A tyrosine on a strand of the target, a VRR-NUC domain-containing protein from Marinobacter sp., is the landmark of this site, offering a partner its ring, its hydroxyl and its backbone. The binder is a 68-residue miniprotein. All structures and outcomes here are computed rather than measured.

Target sequence: MRNDPRSIKESFVKMRVKKVLAKYGAYHFMPVQSGYGAAGLDFYCCHKGRFFSVETKRPGKHLTPRQELIKEAIEKAGGVVFVIGEAAVYEAVEDKNGLGIRKLDTFSGMEMLEGWLLLGV

Starting binder: MTILQLADPNNEPLNEFIIDFFRRRGLNIFYIKYPRYVRFFVVDTDLSDEEVVQIFLEALREYKRLVQ

Modelled complex:
């Protein structure tokens, strides 16, 4: 048993995602994982006619290689993928102040999802 | 593992420059192109995220100098 009471469980993150989806009236479907089916993301969703997915990870974890390929496929098809709880991604950005870094992290993912749902596209 | 990202996936000279820049420093790196961005994955290193990010910024600054 994991005996560190300070650990955030993935199920807690999934519950928070469900609450956000319900708050904004987004449809979602969570596939049942099977050992012989294709690996999937946690949530496949629709809001205002737009397809998106959500994957939840404990802090410090990354998408598996298979999940990265699924994300790539969804985005190539025009969908959006939110990853909640993944270890940070460091994006280079350039503005009038020069070259900098934007950090995409766990709580940023939840805020980005909620903001996206609130504002639409 | 440290994940780095650029908003333009299609600048192949830059993508390859970044790969070479890291590999010359002995760092294991690869990238995956998505439609709207490219991600670089720096693996099997003792460097912190902050250290990897600084190398990434150095690579980007050097590339700009060489092509400007």
């Amino acid at each position: 048993m994991r005996n560190d009471p300070r650990s955030i469980k993935e199920s807690f993150v999934k519950m928070r995602v469900k609450k956000v989806l319900a708050k904004y009236g987004a449809y979602h479907f969570m596939p049942v994982q099977s050992g012989y089916g294709a690996a999937g993301l946690d949530f496949y969703c629709c809001h205002k006619g737009r397809f998106f997915s959500v994957e939840t990870k404990r802090p410090g974890k990354h998408l598996t290689p298979r999940q990265e390929l699924i994300k790539e496929a969804i985005e190539k098809a025009g969908g959006v993928v939110f990853v909640i709880g993944e270890a940070a991604v460091y994006e280079a950005v350039e503005d009038k102040n020069g070259l900098g870094i934007r950090k995409l992290d766990t709580f940023s993912g939840m805020e980005m999802l909620e903001g996206w749902l609130l504002l639409g596209v | 593992m440290t994940i780095l990202q650029l908003a333009d996936p299609n600048n192949e000279p830059l993508n390859e420059f970044i790969i070479d820049f890291f590999r010359r420093r002995g760092l294991n790196i690869f990238y995956i192109k998505y439609p709207r961005y490219v991600r670089f994955f720096v693996v099997d290193t003792d460097l912190s995220d902050e250290e990897v990010v600084q190398i990434f910024l150095e690579a980007l600054r050097e590339y700009k100098r060489l092509v400007q």

In the starting model, the binder's first strand pairs with target Y90 and A92, while its second helix covers target Y90, L99 and I101. Substitutions always refer to the binder. Each variant is built on and compared with the reference, the best design so far.

## Variant 1: M1S+Y34R

The binder with M1S+Y34R is predicted to bind about as avidly as the reference. Binder M1, at the chain's tip, rests on target H62, whereas serine meets target M112. On the second strand, Y34 hydrogen-bonds to target E68 and lies against K71 and E72; arginine instead forms a salt bridge with target E111. Binder I3 also reaches target M112, and binder F30 reaches G115 and L119. The contacts are traded without net gain, and neither substitution is kept.

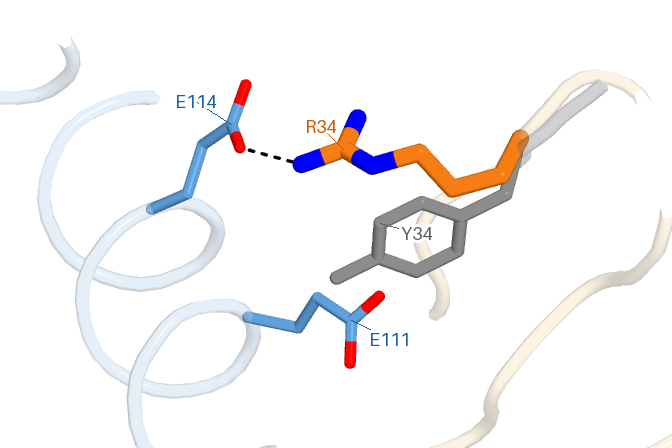
Y34R near target E111 and E114, with the old binder laid onto the new pose, the old side chain gray, the new one orange and target residues blue. Throughout, dashed lines are the polar contacts of just the one model drawn; the text goes by what most predictions agree on, which may be fewer bonds.

## Variant 2: Y34L

Our calculations indicate that Y34L is roughly neutral toward complex formation. Leucine lacks the hydroxyl that bonds to target E68 and finds no lasting partner. The tyrosine's contacts therefore seem to contribute little in this pose, and the reference stands.

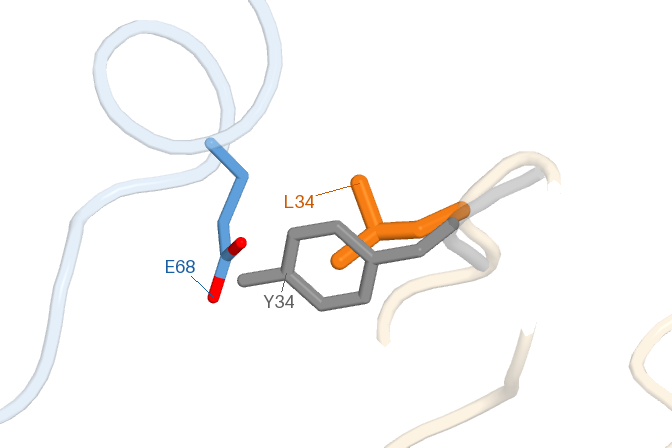
Y34L near target E68, with the old binder laid onto the new pose.

## Variant 3: Q5S+L60A

Once Q5S+L60A is in the sequence, predicted affinity is lower. In the reference, binder Q5 pairs through its backbone with target Y90 and A92, lies against V89 and hydrogen-bonds to E91. Binder L60, in the second helix, touches target L99. The variant cannot be placed reliably. Shortening both side chains plausibly removes useful contact, but their effects cannot be separated.

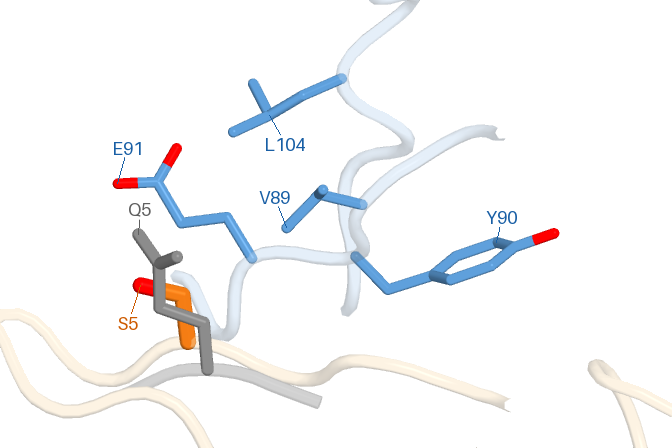
Q5S beside target V89, Y90, E91 and L104.

## Variant 4: M1Y+R39F

The binder with M1Y+R39F is expected to bind less avidly than the reference. Tyrosine replaces the flexible methionine against target H62, and phenylalanine removes a third-strand positive charge close to target K71. Relieving that repulsion might seem helpful, but no dependable pose emerges, and either ring could be responsible.

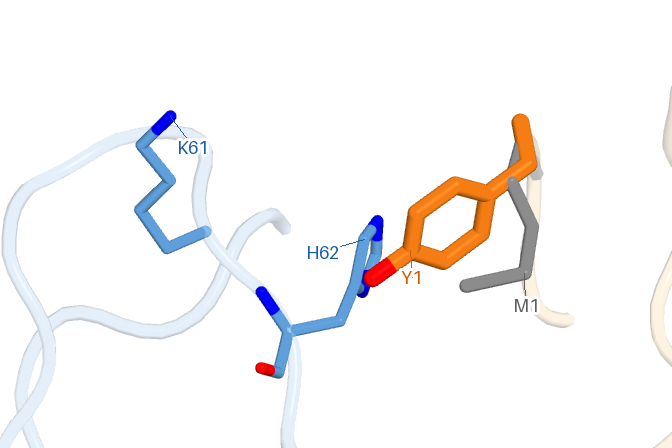
M1Y near target K61 and H62, with the variant laid onto the earlier pose.

## Variant 5: L57Y

The calculations show L57Y making little difference to complex formation. Tyrosine at this second-helix position covers target L99 and I101, as leucine does. The hydrophobic patch apparently accommodates a ring without rewarding it, so leucine stays.

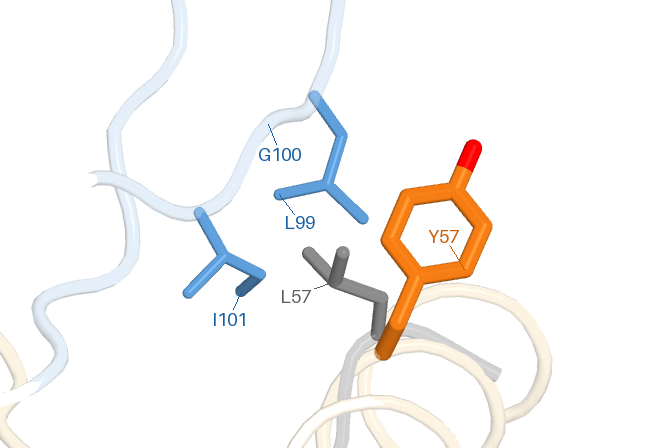
L57Y against target L99, G100 and I101.

## Variant 6: F41V+L60M

With F41V+L60M in place, predicted affinity is essentially unchanged. On the third strand, F41 lies against target E68, while valine meets E111. Methionine preserves the contact of binder L60 with target L99, as suits another flexible hydrophobic side chain. Binder F30, I32 and R39 gain contacts with target G115, E114 and E111, respectively, but the variant is not adopted.

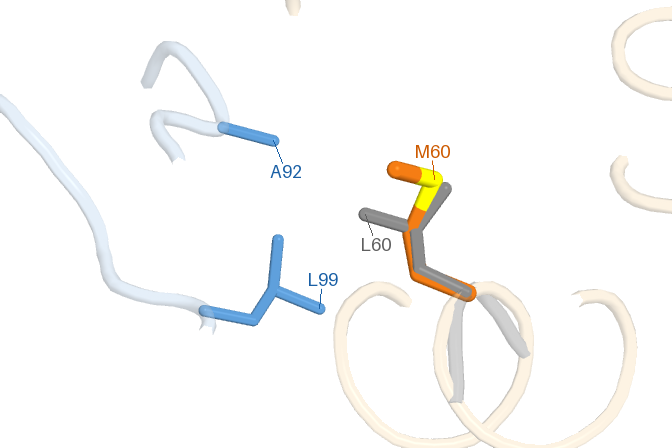
L60M near target A92 and L99, with the old binder laid onto the new pose.

## Variant 7: L4F+L60F

The binder carrying L4F+L60F is predicted to hold the target less tightly than the reference. Binder L4, in the pairing strand, only grazes target Y90, and L60 rests on target L99. With both enlarged, the binder's placement becomes uncertain. Rigid rings may crowd the interface or the binder's own core, though neither substitution is tested alone.

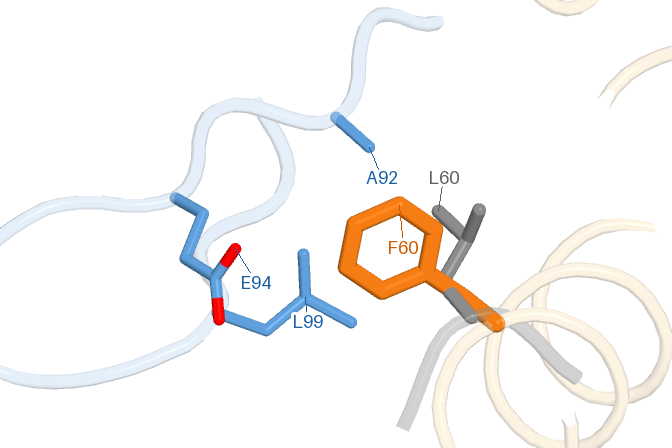
L60F near target A92, E94 and L99.

## Variant 8: K64N

Our calculations find K64N about neutral for complex formation. Binder K64, late in the second helix, forms a salt bridge with target E94, which the shorter, uncharged asparagine loses without replacement. Exposed ion pairs often contribute little because water competes for both charges, which may apply here. The reference keeps lysine.

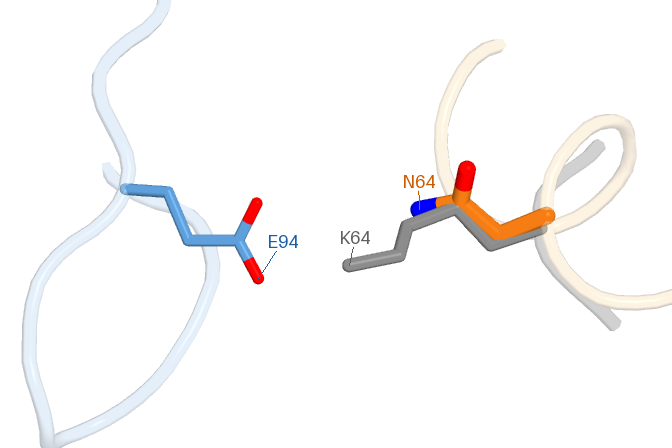
K64N opposite target E94.

## Variant 9: L4M+Q5G

Once L4M+Q5G is introduced, computed affinity falls. Methionine replaces a leucine that scarcely reaches target Y90, while glycine removes the side chain lying along target V89 and E91. No convincing pose results. Glycine also tends to destabilize strands and may loosen the backbone pairing. Both variants that shorten binder Q5 lose ground, suggesting that it matters, although each carries another substitution.

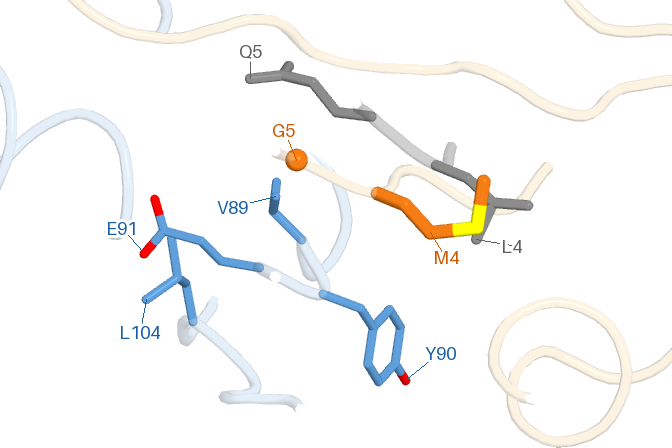
Q5G and L4M beside target V89, Y90, E91 and L104.

## Variant 10: A7R+R39G

The binder with A7R+R39G is predicted to bind more avidly than the reference. Binder A7, in the loop after the first strand, hardly reaches target E91. Arginine lies along that glutamate and forms a salt bridge with it, despite the nearby positive charge of target R102. Glycine at binder position 39 removes the charge near target K71 and makes no persistent contact.

The pose also shifts: binder M1 meets target A87, binder I3 gains a backbone hydrogen bond to target A88, and binder Y34 settles on target M112. Better charge matching and longer strand pairing could both contribute, and neither substitution can take sole credit. This variant becomes the reference.

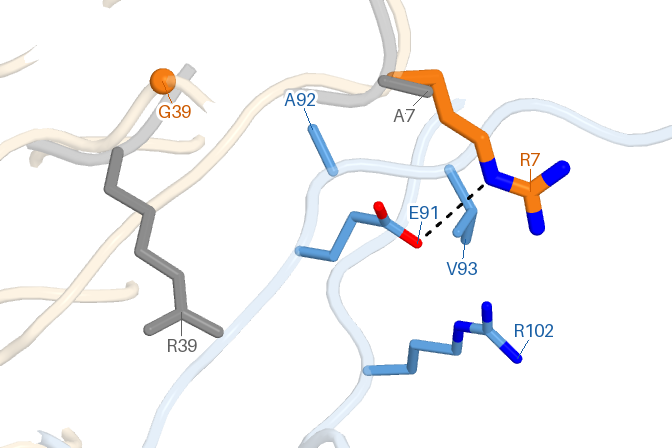
A7R and R39G, with target E91, A92, V93 and R102 drawn and the old binder laid onto the new pose.

## Variant 11: D49F

The calculations indicate that D49F strongly disfavors complex formation. Binder D49, in the second helix, sits against target Y90 and hydrogen-bonds to it. Phenylalanine cannot make that bond and needs more room, and the modelled complex has no trustworthy pose. The position seems to require a close polar fit.

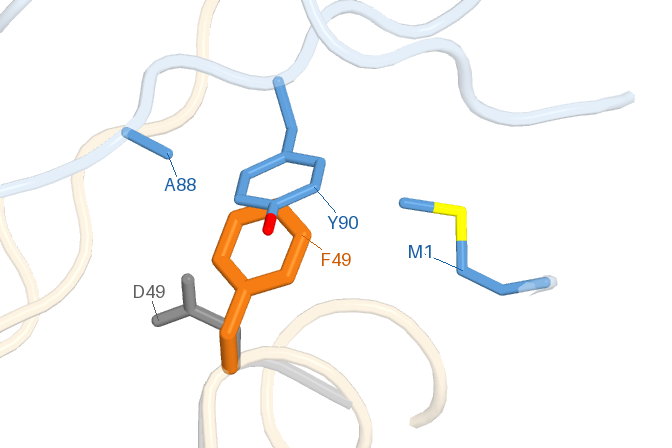
D49F near target M1, A88 and Y90, with the variant laid onto the earlier pose.

## Variant 12: I3V

With I3V in the sequence, predicted affinity is much higher. Valine retains the backbone hydrogen bonds to target A88 and Y90 and the contact with V89, giving up isoleucine's contact with S108. Elsewhere, binder M1 gains target H62, binder Y34 gains target W116, and binder P35 gains target G115. Valine is one methylene smaller but still favors strands, so it may let the binder seat more snugly against both the target's strand and its helix. I3V joins the reference.

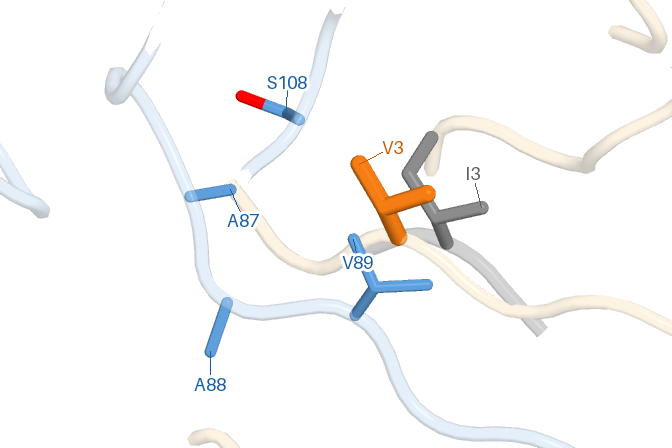
I3V beside target A87, A88, V89 and S108.

## Variant 13: M1Y+P35T

The binder with M1Y+P35T is expected to bind far less avidly than the reference. Binder M1 now lies against target H62, E86 and A87, and binder P35, on the second strand, against G115 and L119 of the target's helix. Neither replacement holds a stable contact. The backbone bond from binder V3 to target A88 also disappears, as does the contact of binder Y34 with target W116. Both regions loosen, and the loss cannot be assigned to one substitution.

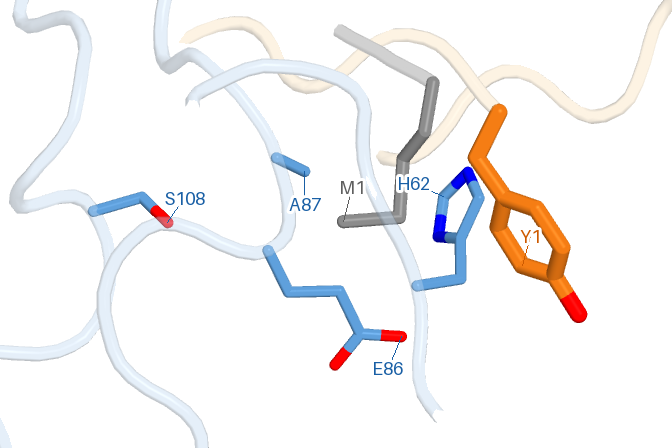
M1Y near target H62, E86, A87 and S108.

## Variant 14: D49E

Our calculations show D49E strongly disfavoring complex formation. Glutamate still hydrogen-bonds to target Y90 and adds a salt bridge to target K103, while binder R7 regains its bridge to target E91. However, position 49 no longer nestles against Y90, binder T2 leaves that tyrosine, and binder M1 leaves target H62 and A87. The longer side chain may displace the binder's N-terminus at a cost the ion pairs cannot repay. Together with D49F, this suggests that size matters here.

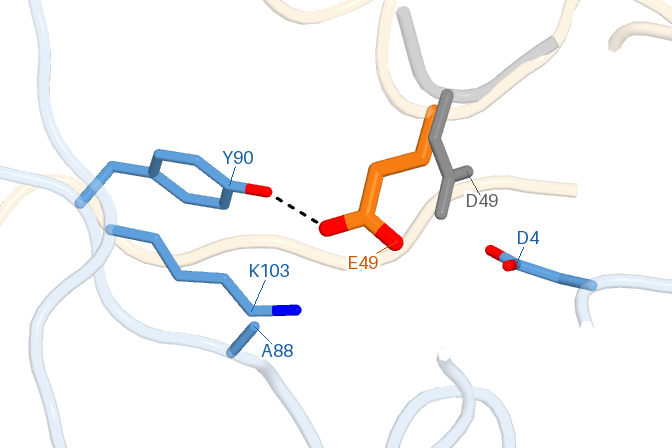
D49E near target D4, A88, Y90 and K103, with the old binder laid onto the new pose.

## Variant 15: M1I

Once M1I is present, predicted affinity is much lower. Isoleucine is hydrophobic too, yet the binder no longer docks with any certainty. Its branched side chain may be unable to follow methionine's path along target H62, E86 and A87. The earlier tolerance of serine, alongside Y34R, belongs to a different pose.

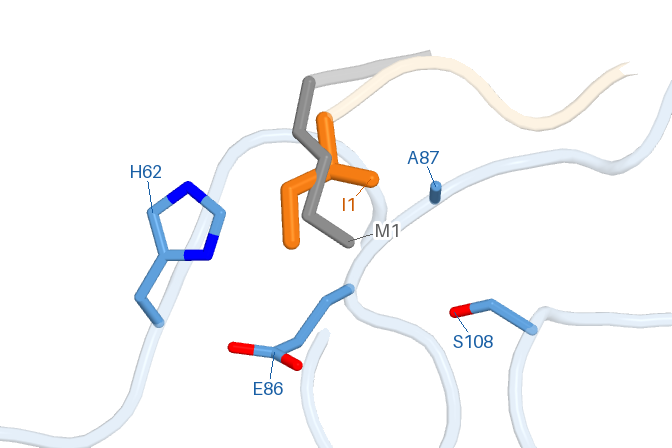
M1I near target H62, E86, A87 and S108.

## Variant 16: M1G+V38R

The binder with M1G+V38R is predicted to bind much less avidly than the reference. Glycine only brushes target A87, abandoning H62 and E86. On the third strand, V38 rests on target E111, but arginine finds no steady partner despite its complementary charge. Binder V3 loses its backbone bond to target A88, binder Q5 leaves target V89, and binder Y34 leaves target M112. Either substitution could drive this loosening.

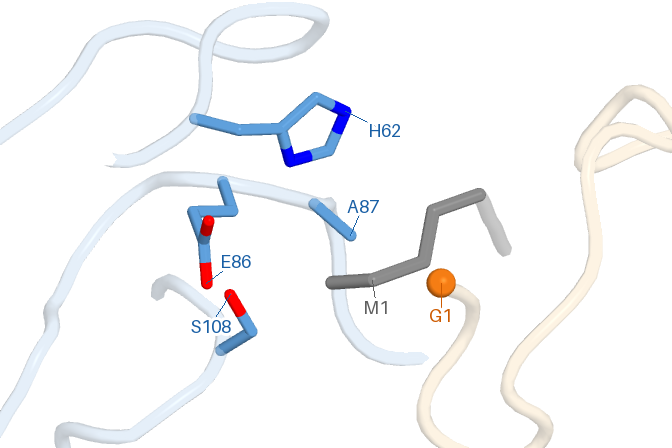
M1G near target H62, E86, A87 and S108.

## What the target asks of a binder

The best design carries I3V+A7R+R39G and is predicted to bind far better than the starting binder, with a confidently modelled interface.

Final binder: MTVLQLRDPNNEPLNEFIIDFFRRRGLNIFYIKYPRYVGFFVVDTDLSDEEVVQIFLEALREYKRLVQ

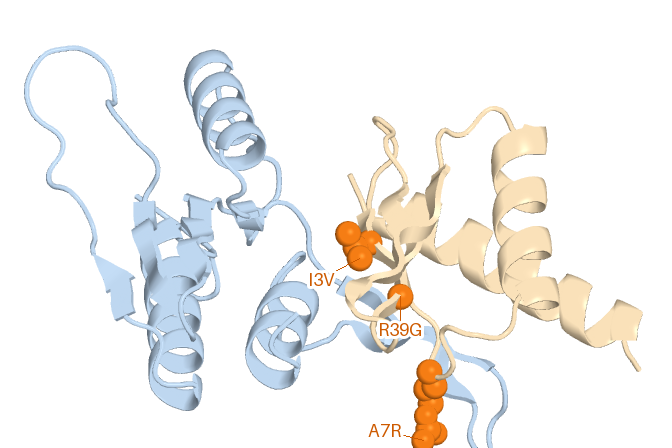
The final complex, with the target pale blue, the binder pale orange and side chains that differ from the start as orange spheres.

The predictions favor a strand that pairs with target A88, Y90 and A92, with compact valine at binder position 3 and probably glutamine at 5. In the final pose they favor unbranched methionine at 1, against target H62, E86 and A87, and short aspartate at 49, bonded to target Y90. Arginine at 7 and glycine at 39 help as a pair, although the arginine's salt bridge is not a steady feature of the final model.

Largely nonpolar contacts complete the predicted interface. Binder V53, F56 and L57 cover the patch formed by target Y90, A92, L99 and I101, while binder I32, Y34, P35 and V38 lie along the target helix from E111 to L119. Several of these are never varied alone, so their individual worth is uncertain.

The predictions argue against enlarging binder D49 or replacing M1 in this pose and, less firmly, against shortening Q5. Salt bridges alone are a poor guide: the one from binder K64 appears dispensable, and new ones do not make up for lost fit around target Y90.